User: The target is SpoVG, a putative septation protein from bacteria; the sequence may be one domain of it. The binder is a nanobody, and both chains are numbered sequentially.
Target sequence: MEITEVSITPLEESRLKAYVNITFDEVFVIHGLRVIQGNHGMFVSMPARRLPDGSYKDIAHPITNAFRLKIQQVVLDAYKEIISENTLEKTEDQKQENVAVQ
Starting nanobody, the first baseline: QVQLVESGGGSVQAGGSLRLSCAASGYIDGDYSFAWFRQAPGKGDERVAVINYRDGKANYADSVKGRFTISQDNAKNTVYLQMNSLKPEDTALYYCASRRRPNEYTISINWGQGTQVTVSS

A model of the two together, with the target as the first chain:
């Protein structure tokens, strides 16, 4: 089972960094993953529902540690790439505006 | 549809070299980066090398720095992994991936099926 698409919606928040959707094998999508800034680095949380007692239960999750690490690696790499691209785009726009003023 | 095909795997003695190839077919224009991954028996996947299309910069896992070199031939849509000074712990299924940005929020990933590399002591 392969991750074929990752959709990242970045947020400007201290802990919740992005909403994430993952497509598997080009045929199945899971919504509601998140990139979370923890005390020891970023991690990926699974989509969860709130139970009547106020606790949370994952709607979908990997059942092996190897696949959990794969999801985290792929998602965090995608997040970093998208954030890096957005930074470069903002820098180039600012550079073009400065040239036009002169 | 994009398809990735690896080749160049095989058996080699420790200290030897191999060159892997990853050929892309059906490729559409856009921003691409390529990566090589490996999966050893009983271990998780490891990204061993990545090359960014825009600036041509390569990054390597610490376990392979100085021994492996990723390179790209844009004219052939082919990525190479030159593997030198091979060790038994380099034994793995090696596979490539391509990444593209269809839009500013999305990473699309294509995976190859892999080529086996076996390093005997």
């Amino acid at each position: 089972m392969e991750i074929t698409e990752v959709s990242i919606t970045p947020l400007e928040e201290s802990r919740l960094k992005a909403y994430v959707n993952i497509t598997f094998d080009e045929v199945f999508v899971i919504h509601g993953l998140r990139v979370i800034q923890g005390n020891h680095g970023m991690f990926v949380s699974m989509p969860a529902r709130r139970l009547p007692d106020g606790s949370y239960k994952d709607i979908a999750h990997p059942i092996t540690n190897a696949f959990r690490l794969k999801i985290q690696q792929v998602v965090l790499d995608a997040y970093k790439e998208i954030i890096s691209e957005n930074t470069l785009e903002k820098t180039e726009d600012q550079k073009q505006e400065n040239v036009a003023v002169q | 549809q994009v398809q990735l095909v690896e080749s160049g795997g095989g058996s080699v003695q420790a200290g030897g070299s191999l060159r892997l190839s990853c050929a892309a077919s059906g490729y559409i224009d856009g921003d691409y980066s390529f990566a090589w991954f490996r999966q050893a028996p009983g271990k998780g996947d490891e990204r061993v090398a990545v090359i960014n299309y825009r600036d041509g910069k390569a990054n390597y896992a610490d376990s392979v720095k100085g021994r492996f070199t990723i390179s790209q031939d844009n004219a052939k849509n082919t990525v190479y992994l030159q593997m030198n000074s091979l060790k038994p712990e380099d034994t793995a299924l090696y596979y490539c991936a391509s990444r593209r940005r269809p839009n500013e929020y999305t990473i699309s990933i294509n995976w190859g099926q892999g080529t086996q590399v076996t390093v005997s002591s």
The structures and binding changes discussed here are all computed by a prediction model, not measured in a lab. How does the p.Tyr105Ile + p.Ile107Lys mutant stack up against the baseline on binding?

Expert: Far behind it, by prediction, so the baseline stays. Both residues are in CDR3. In the baseline, Tyr105 and Ile107 make backbone hydrogen bonds with the target's Ile8 and Val6. Tyr105 also packs on Ile8 and Pro10, and Ile107 on Ala78, Glu81 and Ile82. In the mutant, neither new residue is placed with confidence. Putting lysine's charge against the nonpolar Ala78 and Ile82 may be part of the problem, but the two mutations aren't separated.

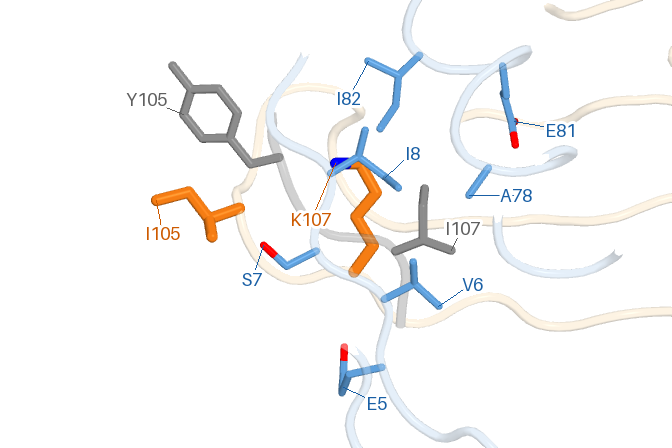
p.Tyr105Ile + p.Ile107Lys, old side chains gray and new ones orange, near the target's Val6, Ile8, Ala78 and Ile82 in blue. Throughout, dashed lines are the polar contacts of just the one model drawn; the description keeps to bonds found in a majority of the models.

User: If you tried p.Ile107Val + p.Ser108Arg in the binder, what outcome for binding would you anticipate?

Expert: An improvement is predicted, and this mutant becomes the baseline. Val107 keeps the backbone hydrogen bond with the target's Val6 and the packing on Ala78 and Ile82, though it loses Glu81. Next to it in CDR3, Ser108 had only slight contact with Thr4 and Glu5, whereas Arg108 forms a salt bridge with Glu5. Tyr105 loses its packing on Pro10. The new charge pairing is a likely contributor, but the pair was only tried together.

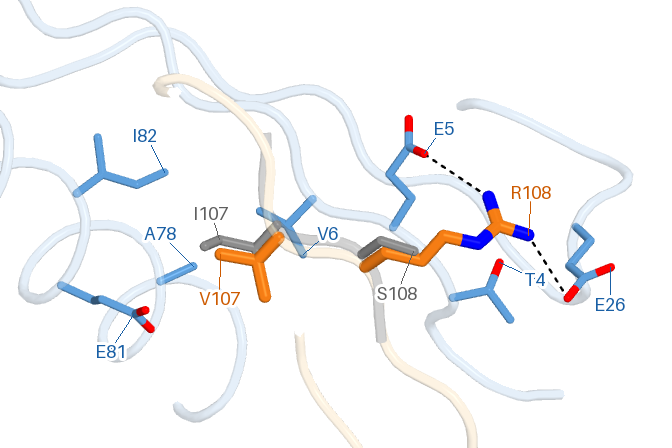
p.Ile107Val + p.Ser108Arg, near the target's Glu5, Val6, Ala78 and Ile82.

User: Tell me whether p.Arg99Tyr leaves the binder binding the target better or worse than the baseline.

Expert: Better, according to the model, and it is carried forward. Arg99, in CDR3, makes a salt bridge with the target's Glu81. Tyr99 gives that up, but hydrogen-bonds to Asp77 and packs on both Asp77 and Glu81. Around it, Ser33 gains a hydrogen bond to Glu81, Arg47 packs on Gln73 and Ile109 packs on Glu5. Tyrosine probably suits this spot because it combines a broad ring with a polar hydroxyl.

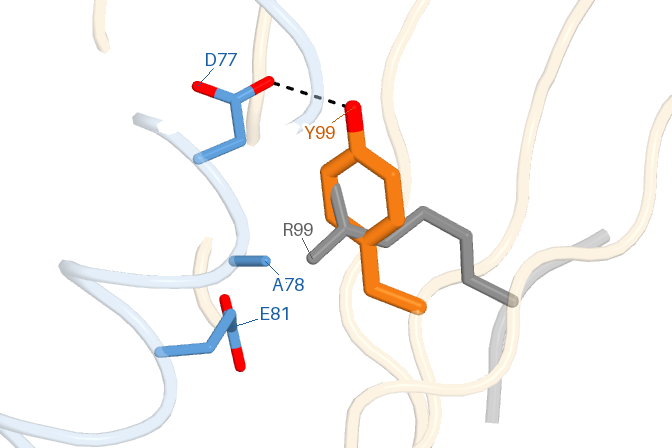
p.Arg99Tyr, near the target's Asp77 and Glu81.

User: How would binding to the target shift if the binder took on p.Tyr53Lys?

Expert: It would probably not shift, so the baseline is unchanged. Tyr53, in CDR2, has only marginal contact with the target's Glu85, and Lys53 has no steady contact at all. Lysine could in principle pair with an acidic residue, but no such pairing appears in the model, which fits the flat result.

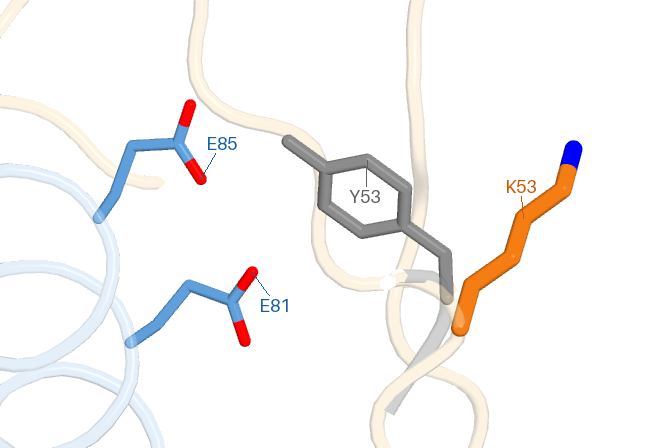
p.Tyr53Lys, near the target's Glu81 and Glu85.

User: How does the p.Tyr53Ile mutant compare with the baseline on binding?

Expert: Roughly level, by prediction; the baseline stays. Ile53 also lacks a steady target contact. Elsewhere, Arg108 now packs on the target's Glu5, while the binder's Asp31 comes close to Glu85, where two negative charges should repel. Those small changes may cancel out.

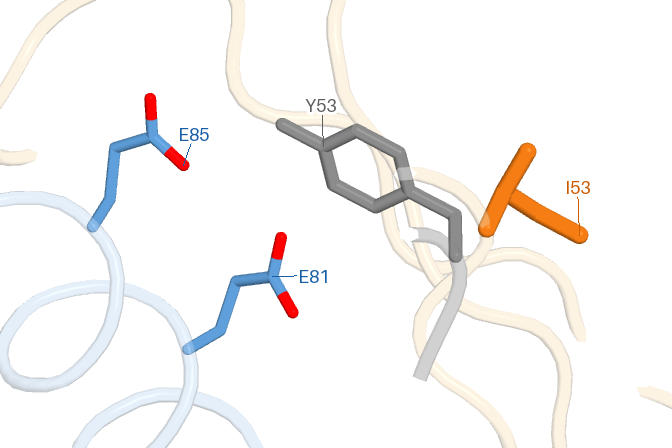
p.Tyr53Ile, near the target's Glu81 and Glu85.

User: If you tried p.Ala58Thr, what would you expect for binding?

Expert: Essentially no change is predicted, and the mutation is not kept. Residue 58 lies in CDR2, and neither alanine nor threonine has a steady contact with the target there. A small polar side chain away from the interface has little to act on.

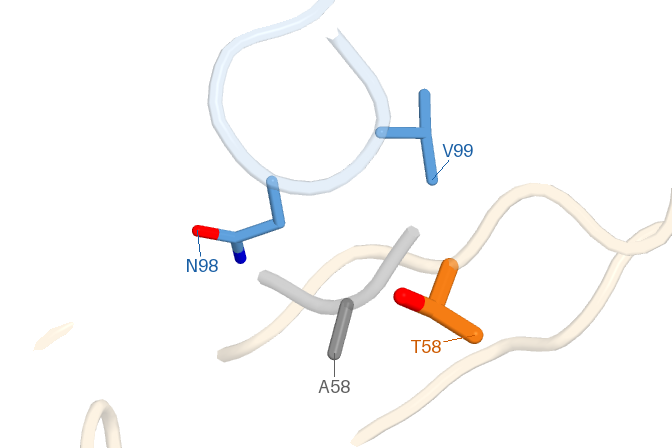
p.Ala58Thr, with the target's Asn98 and Val99 drawn.

User: Does p.Tyr99Ser leave the binder binding better or worse than the baseline?

Expert: Worse, the model suggests, so Tyr99 stays. Ser99 has no steady target contact: the hydrogen bond to Asp77 and the packing on Asp77 and Glu81 all go. Ser33 loses its hydrogen bond to Glu81, Tyr95 its hydrogen bond to Lys70, and Ile109 its packing on Glu5. Serine is polar, but probably too small to replace the tyrosine.

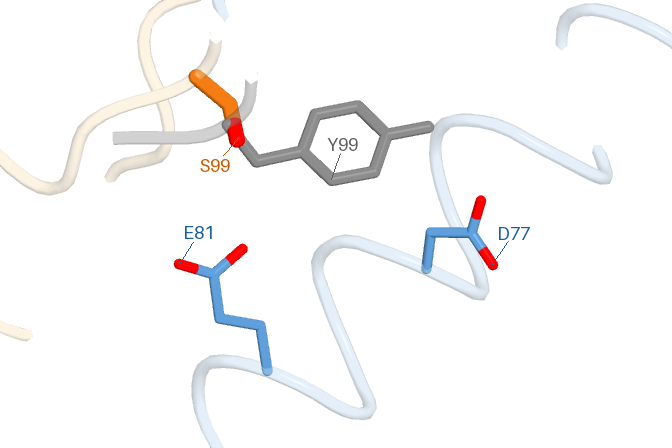
p.Tyr99Ser, near the target's Asp77 and Glu81.

User: How would binding shift if the binder took on p.Tyr53Phe?

Expert: Probably not at all, so the baseline holds. Phe53, like the lysine and isoleucine mutants, has no steady contact with the target. Arg108 gains packing on Glu5, Asp31 again sits near the like-charged Glu85, and Tyr99 loses its packing on Glu81. With so little contact at position 53 to begin with, the choice of side chain seems to matter little.

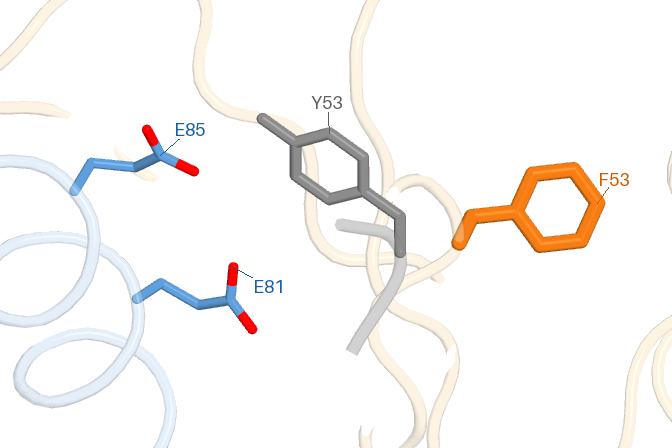
p.Tyr53Phe, near the target's Glu81 and Glu85.

User: How does the p.Ser33His mutant measure up to the baseline?

Expert: Behind it, by prediction, and Ser33 is retained. Ser33, in CDR1, hydrogen-bonds to the target's Glu81. His33 keeps that bond and adds packing on the same residue, while Tyr99 loses its own packing there. The larger histidine may compete with Tyr99 for Glu81, but the contacts don't fully account for the decline.

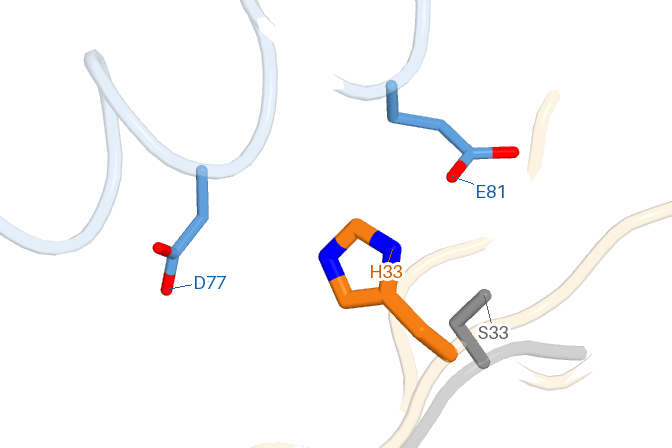
p.Ser33His, near the target's Asp77 and Glu81.

User: If you tried p.Ile109Tyr, what outcome for binding would you anticipate?

Expert: A decline is predicted; the baseline keeps Ile109. This CDR3 residue packs on the target's Ile3, Thr4, Glu5 and Val74, and its backbone hydrogen-bonds with Thr4. Tyr109 keeps the backbone bond but packs on Thr4, Val6 and Val74 instead. The hydrogen bonds from Ser33 to Glu81 and from Tyr95 to Lys70 disappear, as does Arg47's packing on Gln73. The bulkier ring probably fits less well here.

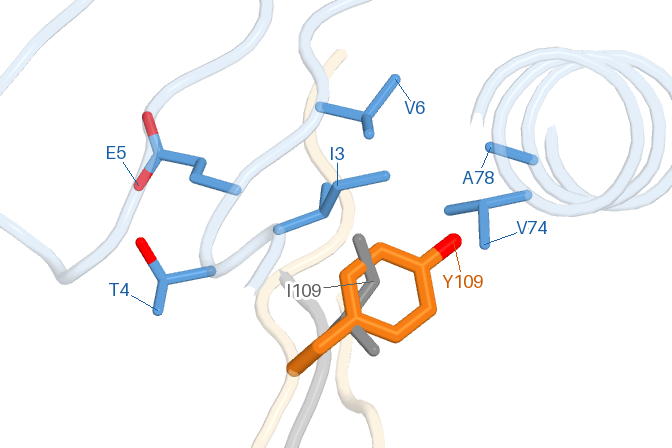
p.Ile109Tyr, near the target's Ile3, Thr4, Glu5, Val6 and Val74.

User: Is binding better or worse than the baseline with p.Tyr99Asn?

Expert: Worse, in the model's estimate, so the mutation is dropped. Asn99 hydrogen-bonds to the target's Glu81, but the bond to Asp77 and the packing on both residues are lost. Tyr95 also loses its hydrogen bond to Lys70, and Ile109 its packing on Glu5 and Val74. One polar contact apparently doesn't make up for the missing ring.

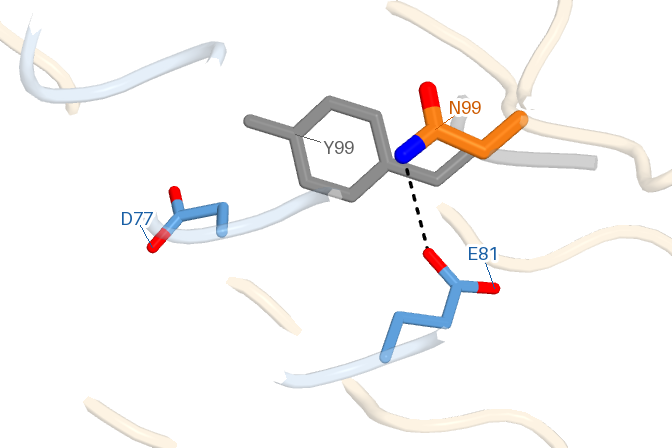
p.Tyr99Asn, near the target's Asp77 and Glu81.

User: What would p.Tyr99Lys + p.Tyr105Trp do to binding?

Expert: It would likely weaken it, and the baseline stands. Lys99 forms a salt bridge with the target's Glu81 but loses the contacts with Asp77. Trp105 keeps the backbone hydrogen bond with Ile8 and the packing on Pro10, and adds Ile82. Ser33 and Tyr95 lose their hydrogen bonds, and Arg47 its packing on Gln73. Losing the ring at 99 may well matter, but the mutant doesn't show which mutation is responsible.

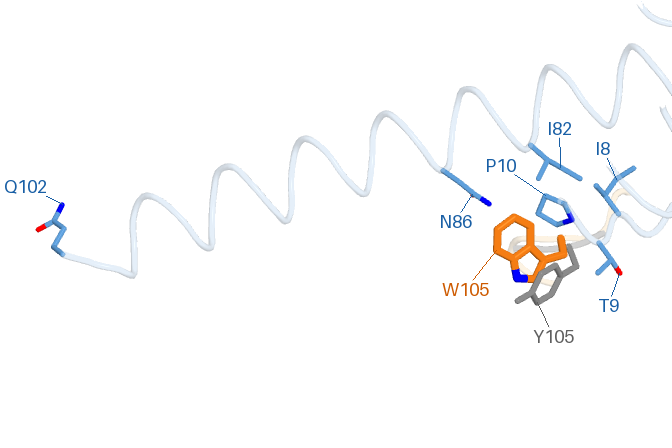
The p.Tyr105Trp part of p.Tyr99Lys + p.Tyr105Trp, near the target's Ile8, Pro10 and Ile82.

User: How does the p.Pro102Arg mutant stack up against the baseline?

Expert: Ahead of it, by prediction, and it becomes the new baseline. The contacts explain little: neither Pro102 nor Arg102, in CDR3, has a steady contact with the target, and the only listed gain is Tyr105 packing on Ile8. A positive charge facing a target surface rich in glutamate may help at longer range, but that is a tentative reading.

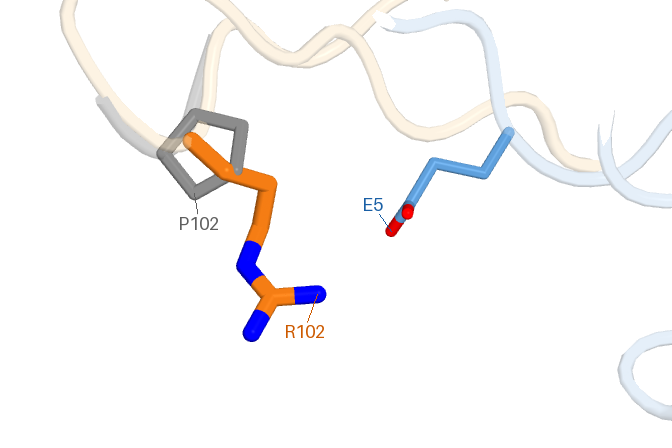
p.Pro102Arg, near the target's Glu5.

User: If you tried p.Tyr99Pro in the binder, what would you anticipate?

Expert: A large decline is predicted, so Tyr99 remains. Pro99 has no steady target contact. Ser33 and Asn52 both lose hydrogen bonds to Glu81, and Ile109 loses its packing on Thr4. Arg102 does gain a salt bridge with Glu5, evidently not enough to compensate. Proline has neither tyrosine's ring nor its hydroxyl, and its rigidity may disturb the loop.

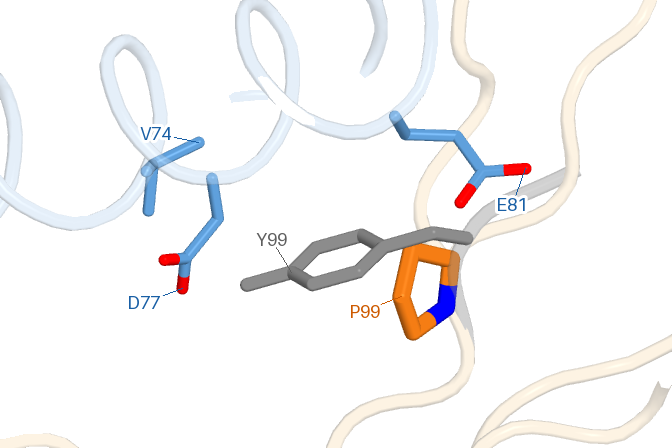
p.Tyr99Pro, near the target's Val74, Asp77 and Glu81.

User: Does p.Thr106Ser + p.Ile109Val leave binding better or worse than the baseline?

Expert: Neither; predicted binding looks about equal, and the baseline is kept. Thr106 packs on the target's Glu5, while Ser106 hydrogen-bonds to it. Val109 keeps the backbone bond with Thr4 and packing on that residue, but loses Glu5 and Val74. A polar gain may offset the smaller nonpolar contact, though the pair can't show each mutation's share.

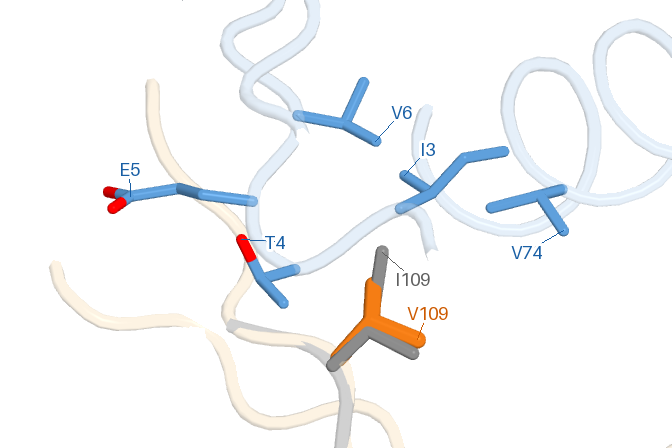
The p.Ile109Val part of p.Thr106Ser + p.Ile109Val, near the target's Thr4, Glu5 and Val74.

User: How would binding shift with p.Tyr99Phe?

Expert: It would likely weaken, so the baseline is unchanged. Phe99 still packs on the target's Asp77, but the hydrogen bond to Asp77 and the packing on Glu81 are gone. Val107 picks up packing on Glu81. Since phenylalanine is tyrosine without the hydroxyl, that polar group probably contributes here.

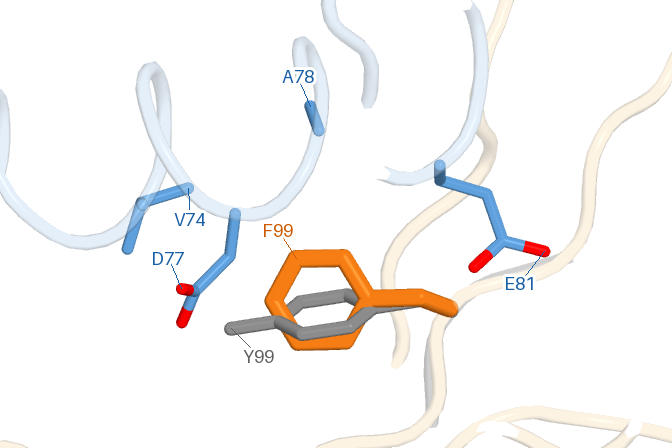
p.Tyr99Phe, near the target's Asp77 and Glu81.

User: And how does the p.Arg54Lys + p.Tyr99His mutant compare with the baseline?

Expert: Far behind it, by prediction, and neither mutation is kept. In CDR2, Lys54 keeps Arg54's salt bridge with the target's Glu85 and its packing there, but loses Leu88. His99 has only faint contact with Asp77 and Glu81. Asn52 loses its hydrogen bond to Glu81, while Tyr53 gains packing on Glu85 and Arg102 a salt bridge with Glu5. The weakened contacts at 99 are a plausible cause, but the mutations weren't separated.

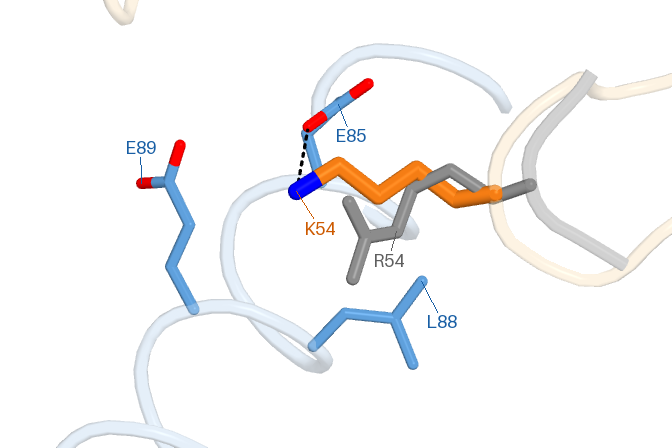
The p.Arg54Lys part of p.Arg54Lys + p.Tyr99His, near the target's Glu85, Leu88 and Glu89.

User: Which design ends up best?

Expert: The baseline carrying p.Arg99Tyr, p.Pro102Arg, p.Ile107Val and p.Ser108Arg, which is predicted to bind far better than the starting nanobody.
Best design: QVQLVESGGGSVQAGGSLRLSCAASGYIDGDYSFAWFRQAPGKGDERVAVINYRDGKANYADSVKGRFTISQDNAKNTVYLQMNSLKPEDTALYYCASYRRRNEYTVRINWGQGTQVTVSS

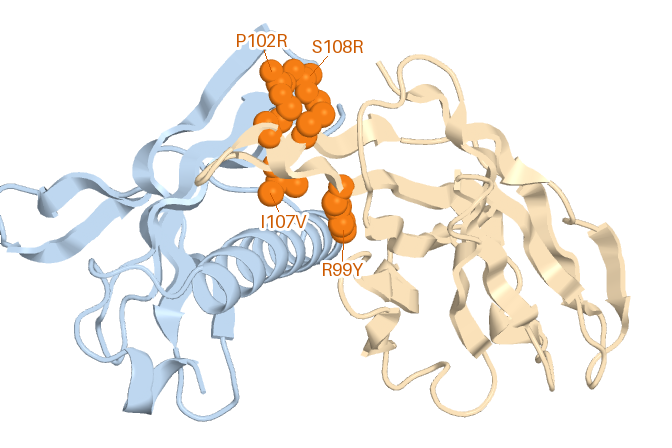
The whole complex, target pale blue and nanobody pale orange, with the four changed side chains as orange spheres.

User: So what does this target want from a binder?

Expert: The predictions favor a CDR3 that lies along the target's first strand, with the backbones of 105, 107 and 109 bonding to Ile8, Val6 and Thr4. Position 107 wants a modest nonpolar side chain against Ala78 and Ile82; valine works, and lysine there came with a large predicted loss, though alongside another mutation. At 109, isoleucine is favored over tyrosine, and valine may be tolerated.

Position 99 is the most telling. Tyrosine, with both ring and hydroxyl, meets Asp77 and Glu81. Serine, asparagine, phenylalanine and proline are all predicted to be worse there, as are lysine and histidine in paired mutants.

The target's helices are rich in acid, so positive charge suits much of this surface. In the final model, Arg47 pairs with Asp77, Arg54 with Glu85, Arg101 with Glu89 and Arg108 with Glu26. Arg102 also helps by prediction, for unclear reasons. The exception is Lys70, which pairs with the binder's Asp45. Trp111 packs on Glu2, Lys70 and Val74. Positions 45, 47, 101 and 111 were never varied, so their importance is inferred from contacts alone.

Keep Ser33 small; histidine is predicted to cost binding. Positions 53 and 58 look permissive and offer little to gain from the changes tried. Above all, avoid charge against the nonpolar patch, and don't trade Tyr99 for a single polar contact.